# Mutations in a minibinder against a Desulfosarcina cyclic nucleotide-binding domain

The target is a cyclic nucleotide-binding domain-containing protein from Desulfosarcina, and the sequence used may be a single domain of it. The site is a largely helical surface, rich in aromatic and aliphatic side chains and bordered by loops. A 69-residue minibinder lays its first helix along this surface, and every mutation below falls in that helix.

Target sequence: MKEKAEGWEIHITEMDLFTGLDLNVMGEIADNACEEASYPGGTLIFNEGDTATALFILVHGTVELKIGGEKTVYRLNGQSDIFGWSSLVENGTYTATAVAASDIQAIKIDARKMNRVFNGHPAFGLTVYRRLSAVFNKRLSSIYHRFLSV

Starting binder: GRAEYRRRAARYQVVFRLYEVQIRLIVLHERLKVARGSGDDARARKLEAQIAAGYAELDRLEEEQRRMQ

A model of the two together, with the target as the first chain:
Amino acid sequence: MKEKAEGWEIHITEMDLFTGLDLNVMGEIADNACEEASYPGGTLIFNEGDTATALFILVHGTVELKIGGEKTVYRLNGQSDIFGWSSLVENGTYTATAVAASDIQAIKIDARKMNRVFNGHPAFGLTVYRRLSAVFNKRLSSIYHRFLSV
Amino acid sequence: GRAEYRRRAARYQVVFRLYEVQIRLIVLHERLKVARGSGDDARARKLEAQIAAGYAELDRLEEEQRRMQ
Repeated sequence: MKEKAEGWEIHITEMDLFTGLDLNVMGEIADNACEEASYPGGTLIFNEGDTATALFILVHGTVELKIGGEKTVYRLNGQSDIFGWSSLVENGTYTATAVAASDIQAIKIDARKMNRVFNGHPAFGLTVYRRLSAVFNKRLSSIYHRFLSV
Repeated sequence: GRAEYRRRAARYQVVFRLYEVQIRLIVLHERLKVARGSGDDARARKLEAQIAAGYAELDRLEEEQRRMQ
């Protein structure tokens, strides 16, 4: 009746990555590539070096990204924050360890299944890639400034 | 078409790799500074090797990016 459409399609349609895009294509992604993921605080979501198969969009809670050991290089704590995009690279591996720093709720997106939808909807897919590139560029800048400021 | 989509998506994937390596190099340089400041010579040498490997990877990716134009 209303549970499937409201549960998944509302969450994904409210995420910055997909804002304003074709609702039918978003429904196709939700139906074919997405699942809800909940992680209690302390959970290792993925390790640096793991085969990257999923992209994550944070709905609630805090995630810490760690590179080359225990040091946190970035903290995600807002709705729509994205991690795990190495999954979109062919034969990609995760380049950071992702840890739930609180209880979290996320949309877990199977990257291969999402790319299959993009192949059928190229303009949609390229818009998403462009938005991801901008998010990634902003993250690089934030990390750079964090390490320059003491 | 699909072929054009795949070519353009592949260029974005190289961009993602470039950003990933740049982030890693920022972290490695910070850690090298700390290791040198504490006199941890063994750790400093390991970090220097990782930084050199990171710059070599950047060069490879930049060449790949140029070839995709």

All structures and binding outcomes here come from computer prediction, not from measurement. Each mutant is built on and compared with the current lead, initially the starting binder.

## E20S

Binder E20 hydrogen-bonds to target S86 and packs against T95 and F136. With serine here, predicted binding is reduced. The new side chain only grazes target S86, V89 and T95, and is probably too short to keep the hydrogen bond.

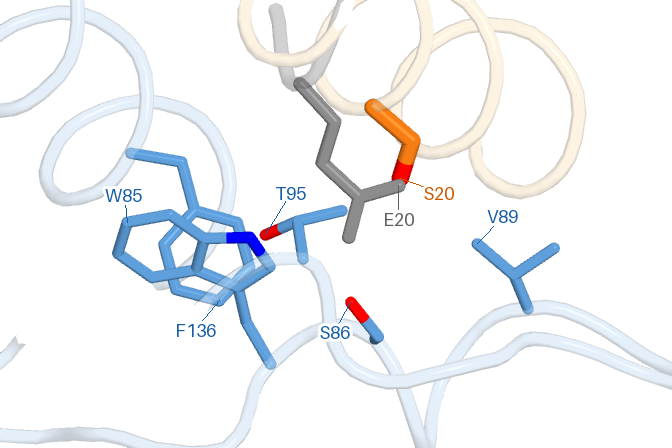
E20S beside target W85, S86, V89, T95 and F136, with the old side chain gray, the new one orange and target residues blue. Only one of the repeated predictions is pictured each time, with dashes for its possible hydrogen bonds; some don't hold up in repeat predictions, and the text doesn't count them.

## Y12Q

Binder Y12 rests against target Y129, R130 and S133. Computed binding goes down sharply with glutamine. The mutant cannot be placed with confidence, so its contacts are unknown, but a flexible polar chain is plausibly a poor substitute for a broad ring.

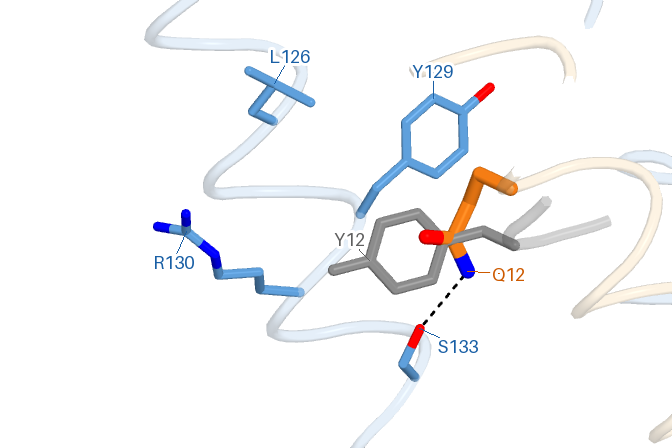
Y12Q with target L126, Y129, R130 and S133.

## V15I and V27T

Binder V15 only brushes target S133, while V27 packs against I67 and F147. The double mutation leaves predicted binding essentially unchanged. Isoleucine remains peripheral, and threonine keeps target I67 but loses F147. Both replacements retain a β-branched shape, which may explain the tolerance.

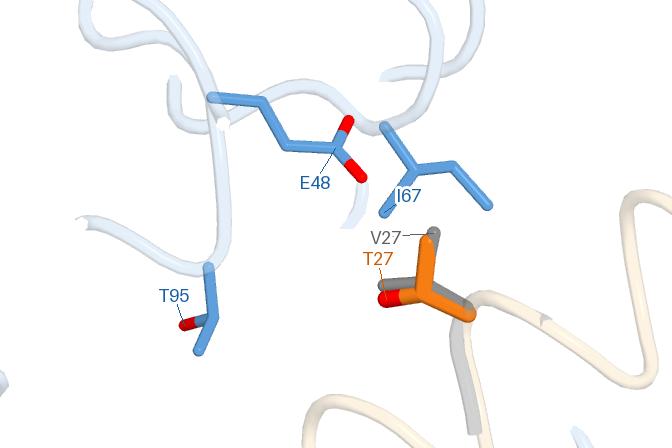
V27T near target E48, I67 and T95, with the old binder overlaid on the new pose.

## R24S and E30L

Binder R24 lightly touches target E48 and I67, and E30 lightly touches F147. Together these mutations greatly reduce predicted binding. Serine finds no stable partner, although leucine now packs against target F147. The old charges may matter more than their sparse contacts suggest, but the two effects cannot be separated.

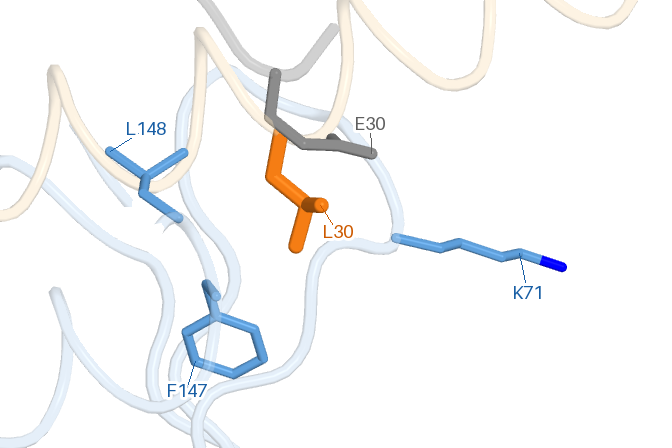
E30L with target K71, F147 and L148.

## E30K

This mutation reverses the charge of binder E30, at the fringe of target F147. Computed binding goes down. Lysine packs against F147 and hydrogen-bonds to its backbone, while binder R31 loses target G68. The added contacts do not explain the decline, though repulsion from nearby target K71 is a possibility.

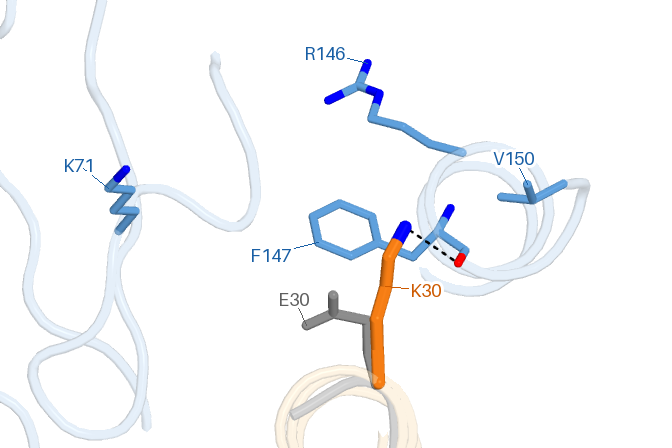
E30K with target K71, R146, F147 and V150.

## E20N

Asparagine replaces binder E20, the partner of target S86, T95 and F136. Predicted binding stays about level, and the current lead is retained. The amide preserves the hydrogen bond to S86 without the packing. Set beside E20S, this suggests that polar reach matters more than negative charge.

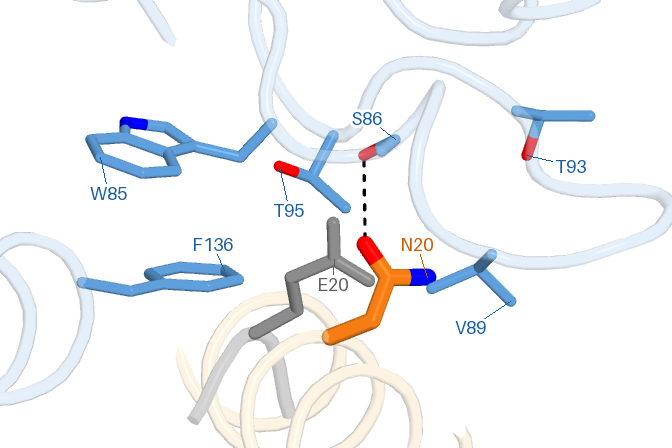
E20N with target W85, S86, V89, T93, T95 and F136.

## Y5W

Binder Y5 hydrogen-bonds to target N115 and lies against F118, N119, P122, G125 and L126. Tryptophan lowers predicted binding. It covers the same five residues but lacks the bond to N115, so the missing hydroxyl or the extra bulk may be responsible.

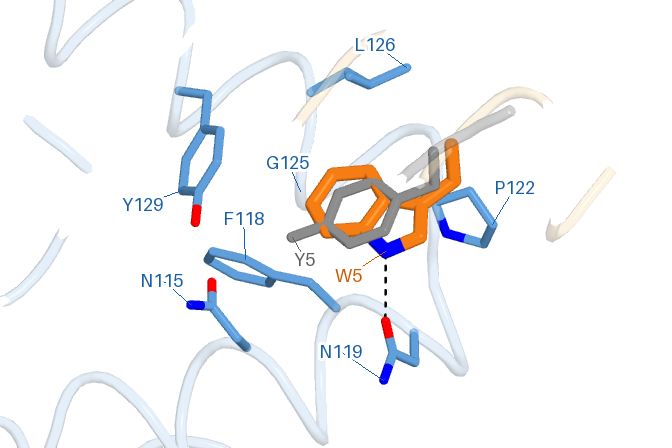
Y5W with target N115, F118, N119, P122, G125, L126 and Y129.

## I23A

Binder I23 sits against a hydrophobic cluster of target F136, L140 and I143. Computed binding falls on truncation to alanine. The methyl group contacts only target T95, probably leaving the cluster poorly covered.

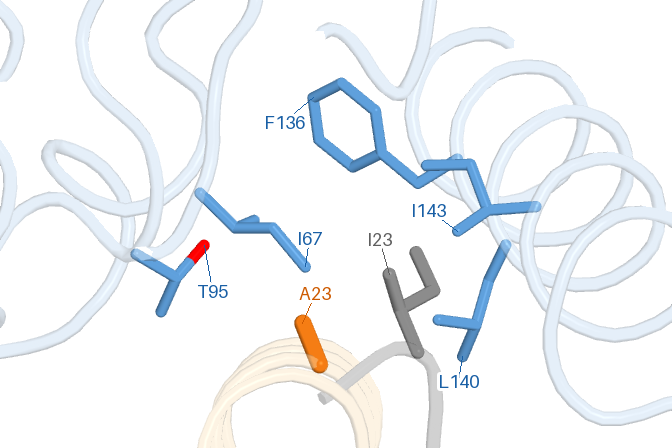
I23A with target I67, T95, F136, L140 and I143.

## E20I and E30N

Two binder glutamates change: E20, which contacts target S86, T95 and F136, and E30, which skims F147. Predicted binding is reduced. Isoleucine packs against target S86, V89 and F136, and asparagine against F147. Isoleucine cannot form the side-chain hydrogen bond, a cost consistent with the earlier position 20 mutants, but E30N may also contribute.

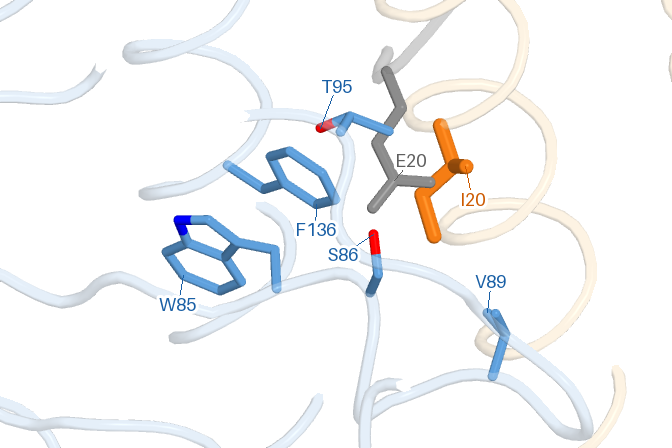
E20I with target W85, S86, V89, T95 and F136.

## Y5E and E20S

Here binder Y5, spanning the patch around target F118 and L126, is mutated along with E20, the partner of target S86. The result is a large drop in computed binding. Glutamate at position 5 touches only target P122 and A123, and serine touches W85. Because E20S alone costs less, removing the ring from its largely nonpolar patch probably adds to the loss.

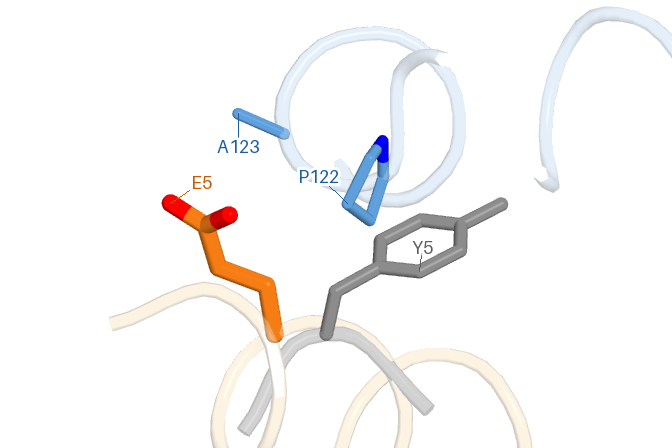
Y5E near target P122 and A123, with the old binder overlaid on the new pose.

## Y12F and R31Q

Binder Y12 contacts target Y129, R130 and S133, while R31 hydrogen-bonds to the backbone of I67 and G68. Predicted binding is strongly reduced for this pair. Phenylalanine keeps the tyrosine's packing and adds target L126, whereas glutamine scarcely reaches the loop. The lost loop bonds or the missing hydroxyl could be the cause, and neither is isolated.

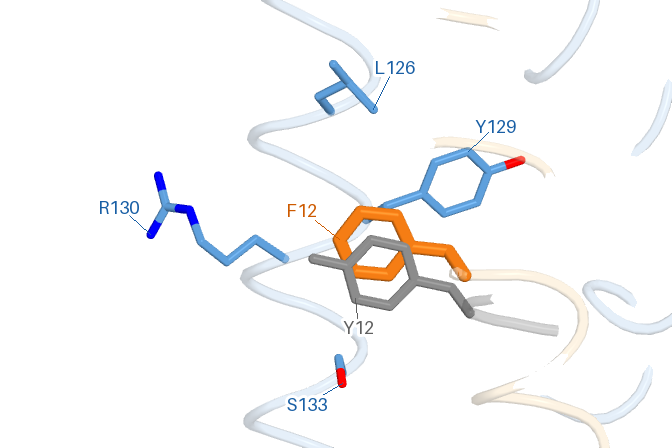
Y12F with target L126, Y129, R130 and S133.

## R31S

Serine replaces binder R31, which bonds to the backbone of target I67 and G68. Computed binding holds roughly steady, and the mutation is not carried forward. Serine hydrogen-bonds to target E70, and R43 in the binder's second helix gains a salt bridge to the same residue. These contacts may compensate for the arginine, so the loop appears to accept alternative polar partners.

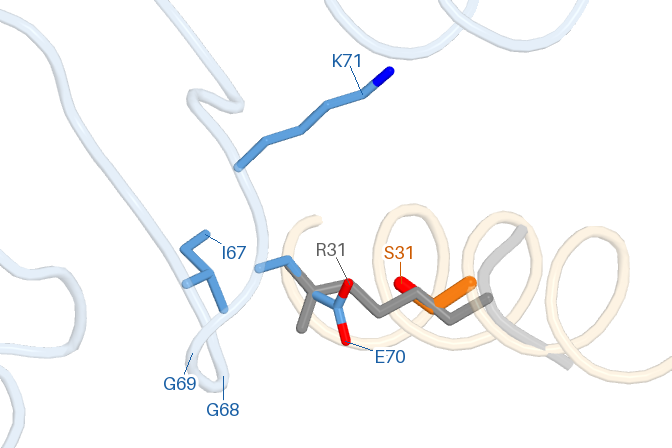
R31S with target I67, G68, G69, E70 and K71.

## R2L and R17Q

Binder R2 makes marginal contact with target N119, and R17 packs against V89. Predicted binding is improved, and this mutant becomes the current lead. Leucine packs against N119, while glutamine retains V89. Closer packing or the removal of two positive charges without salt-bridge partners on the target may help, but neither mutation can be credited alone.

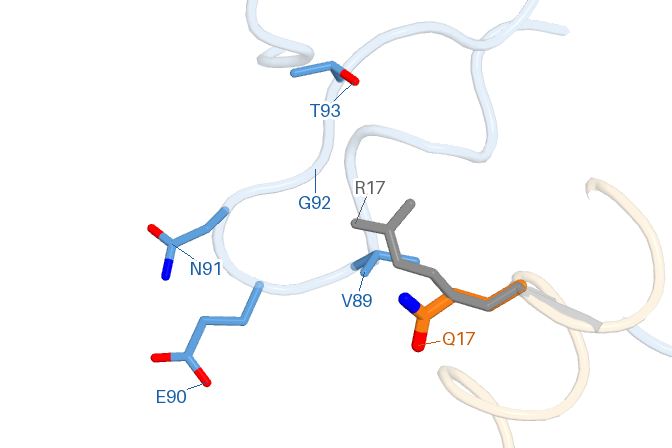
R17Q with target V89, E90, N91, G92 and T93.

## I26F

In the current lead, binder I26 packs against target I143, Y144 and F147. Phenylalanine sends computed binding down. It keeps all three partners and adds target L148, while binder Q13 loses its hydrogen bond to the backbone of target E90. The local contacts do not account for the result, although the larger ring may shift the helix.

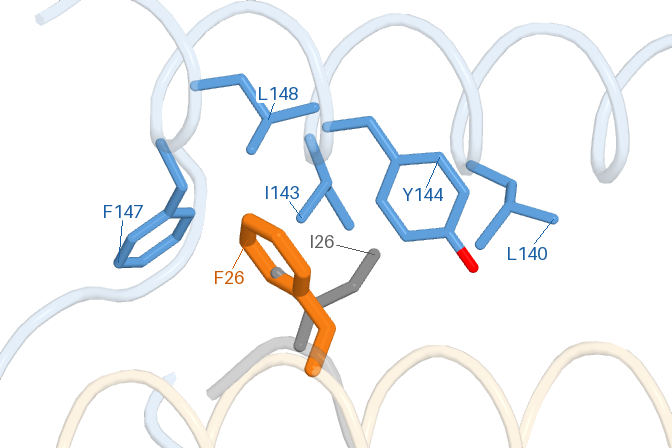
I26F with target L140, I143, Y144, F147 and L148.

## Y5G

This mutation removes the side chain of binder Y5, which contacts target N115 and the patch from F118 to L126. Predicted binding is much reduced. Glycine hardly touches even target P122, and binder L2 moves from N119 to P122. Lost ring packing probably combines with glycine's tendency to destabilize helices.

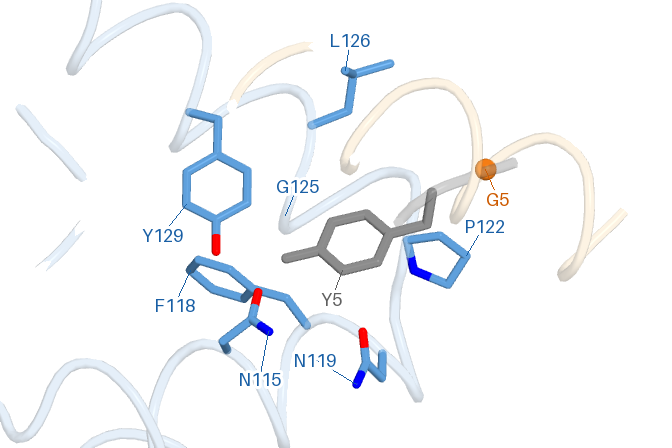
Y5G with target N115, F118, N119, P122, G125, L126 and Y129.

## F16I

Binder F16 lies centrally, against target L88, Y129, L132, S133 and F136. Computed binding goes up with isoleucine, and the mutation is kept. It retains target L132, S133 and F136 and exchanges L88 and Y129 for W85, while binder Q13 gains packing against W85 and Y129. The smaller branched side chain may let this part of the helix seat better.

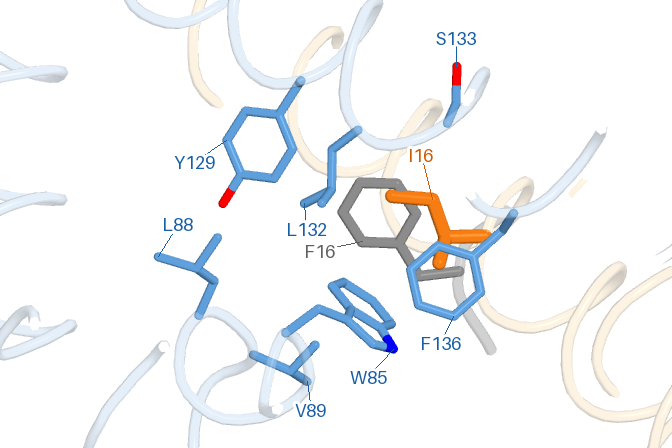
F16I with target W85, L88, V89, Y129, L132, S133 and F136.

## The final design

The best design overall carries R2L, F16I and R17Q. Its predicted binding is greatly improved over the starting binder, and its interface is modelled with confidence.

Final binder: GLAEYRRRAARYQVVIQLYEVQIRLIVLHERLKVARGSGDDARARKLEAQIAAGYAELDRLEEEQRRMQ

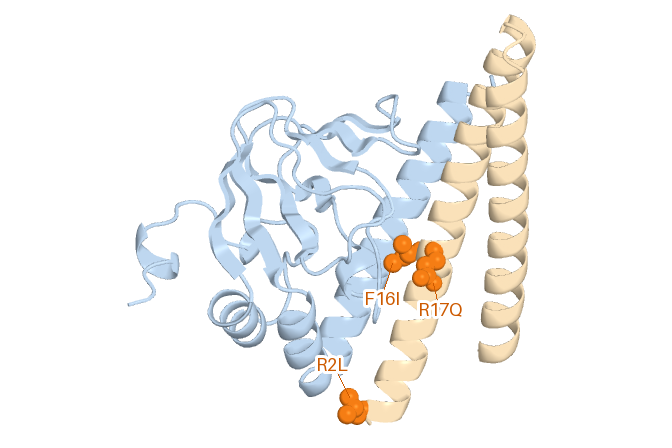
The final complex, with the target pale blue, the binder pale orange and the side chains that differ from the start as orange spheres.

## What the predictions favor at this site

The predictions favor one long binder helix with tyrosines at positions 5 and 12, facing the target surface from F118 to R130. Aliphatic side chains suit the rest of the nonpolar track: binder I16 against target W85, L132 and F136, I23 against L140, and I26 against I143, Y144 and F147. Binder Y19 also covers target F136 and L140, though it is not varied here. Leucine at binder position 2 and glutamine at 17 are favored as a pair.

Polar contacts flank this track. Binder position 20 appears to need a hydrogen-bonding side chain with enough reach, such as glutamate or asparagine, and in the final model E20 bonds to target W85 and T95. Position 31 accepts arginine or serine beside the target's I67 to E70 loop. Binder R24, which forms a salt bridge with target E48 in the final model, and E30 are best retained, although the evidence for R24 comes from a double mutant.

The predictions disfavor removing the rings at binder positions 5 and 12, truncating 20 or 23 to serine or alanine respectively, and placing lysine at 30. Extra bulk is no reliable gain either: predicted binding is reduced with tryptophan at 5 or phenylalanine at 26, and improved when the ring at 16 gives way to isoleucine.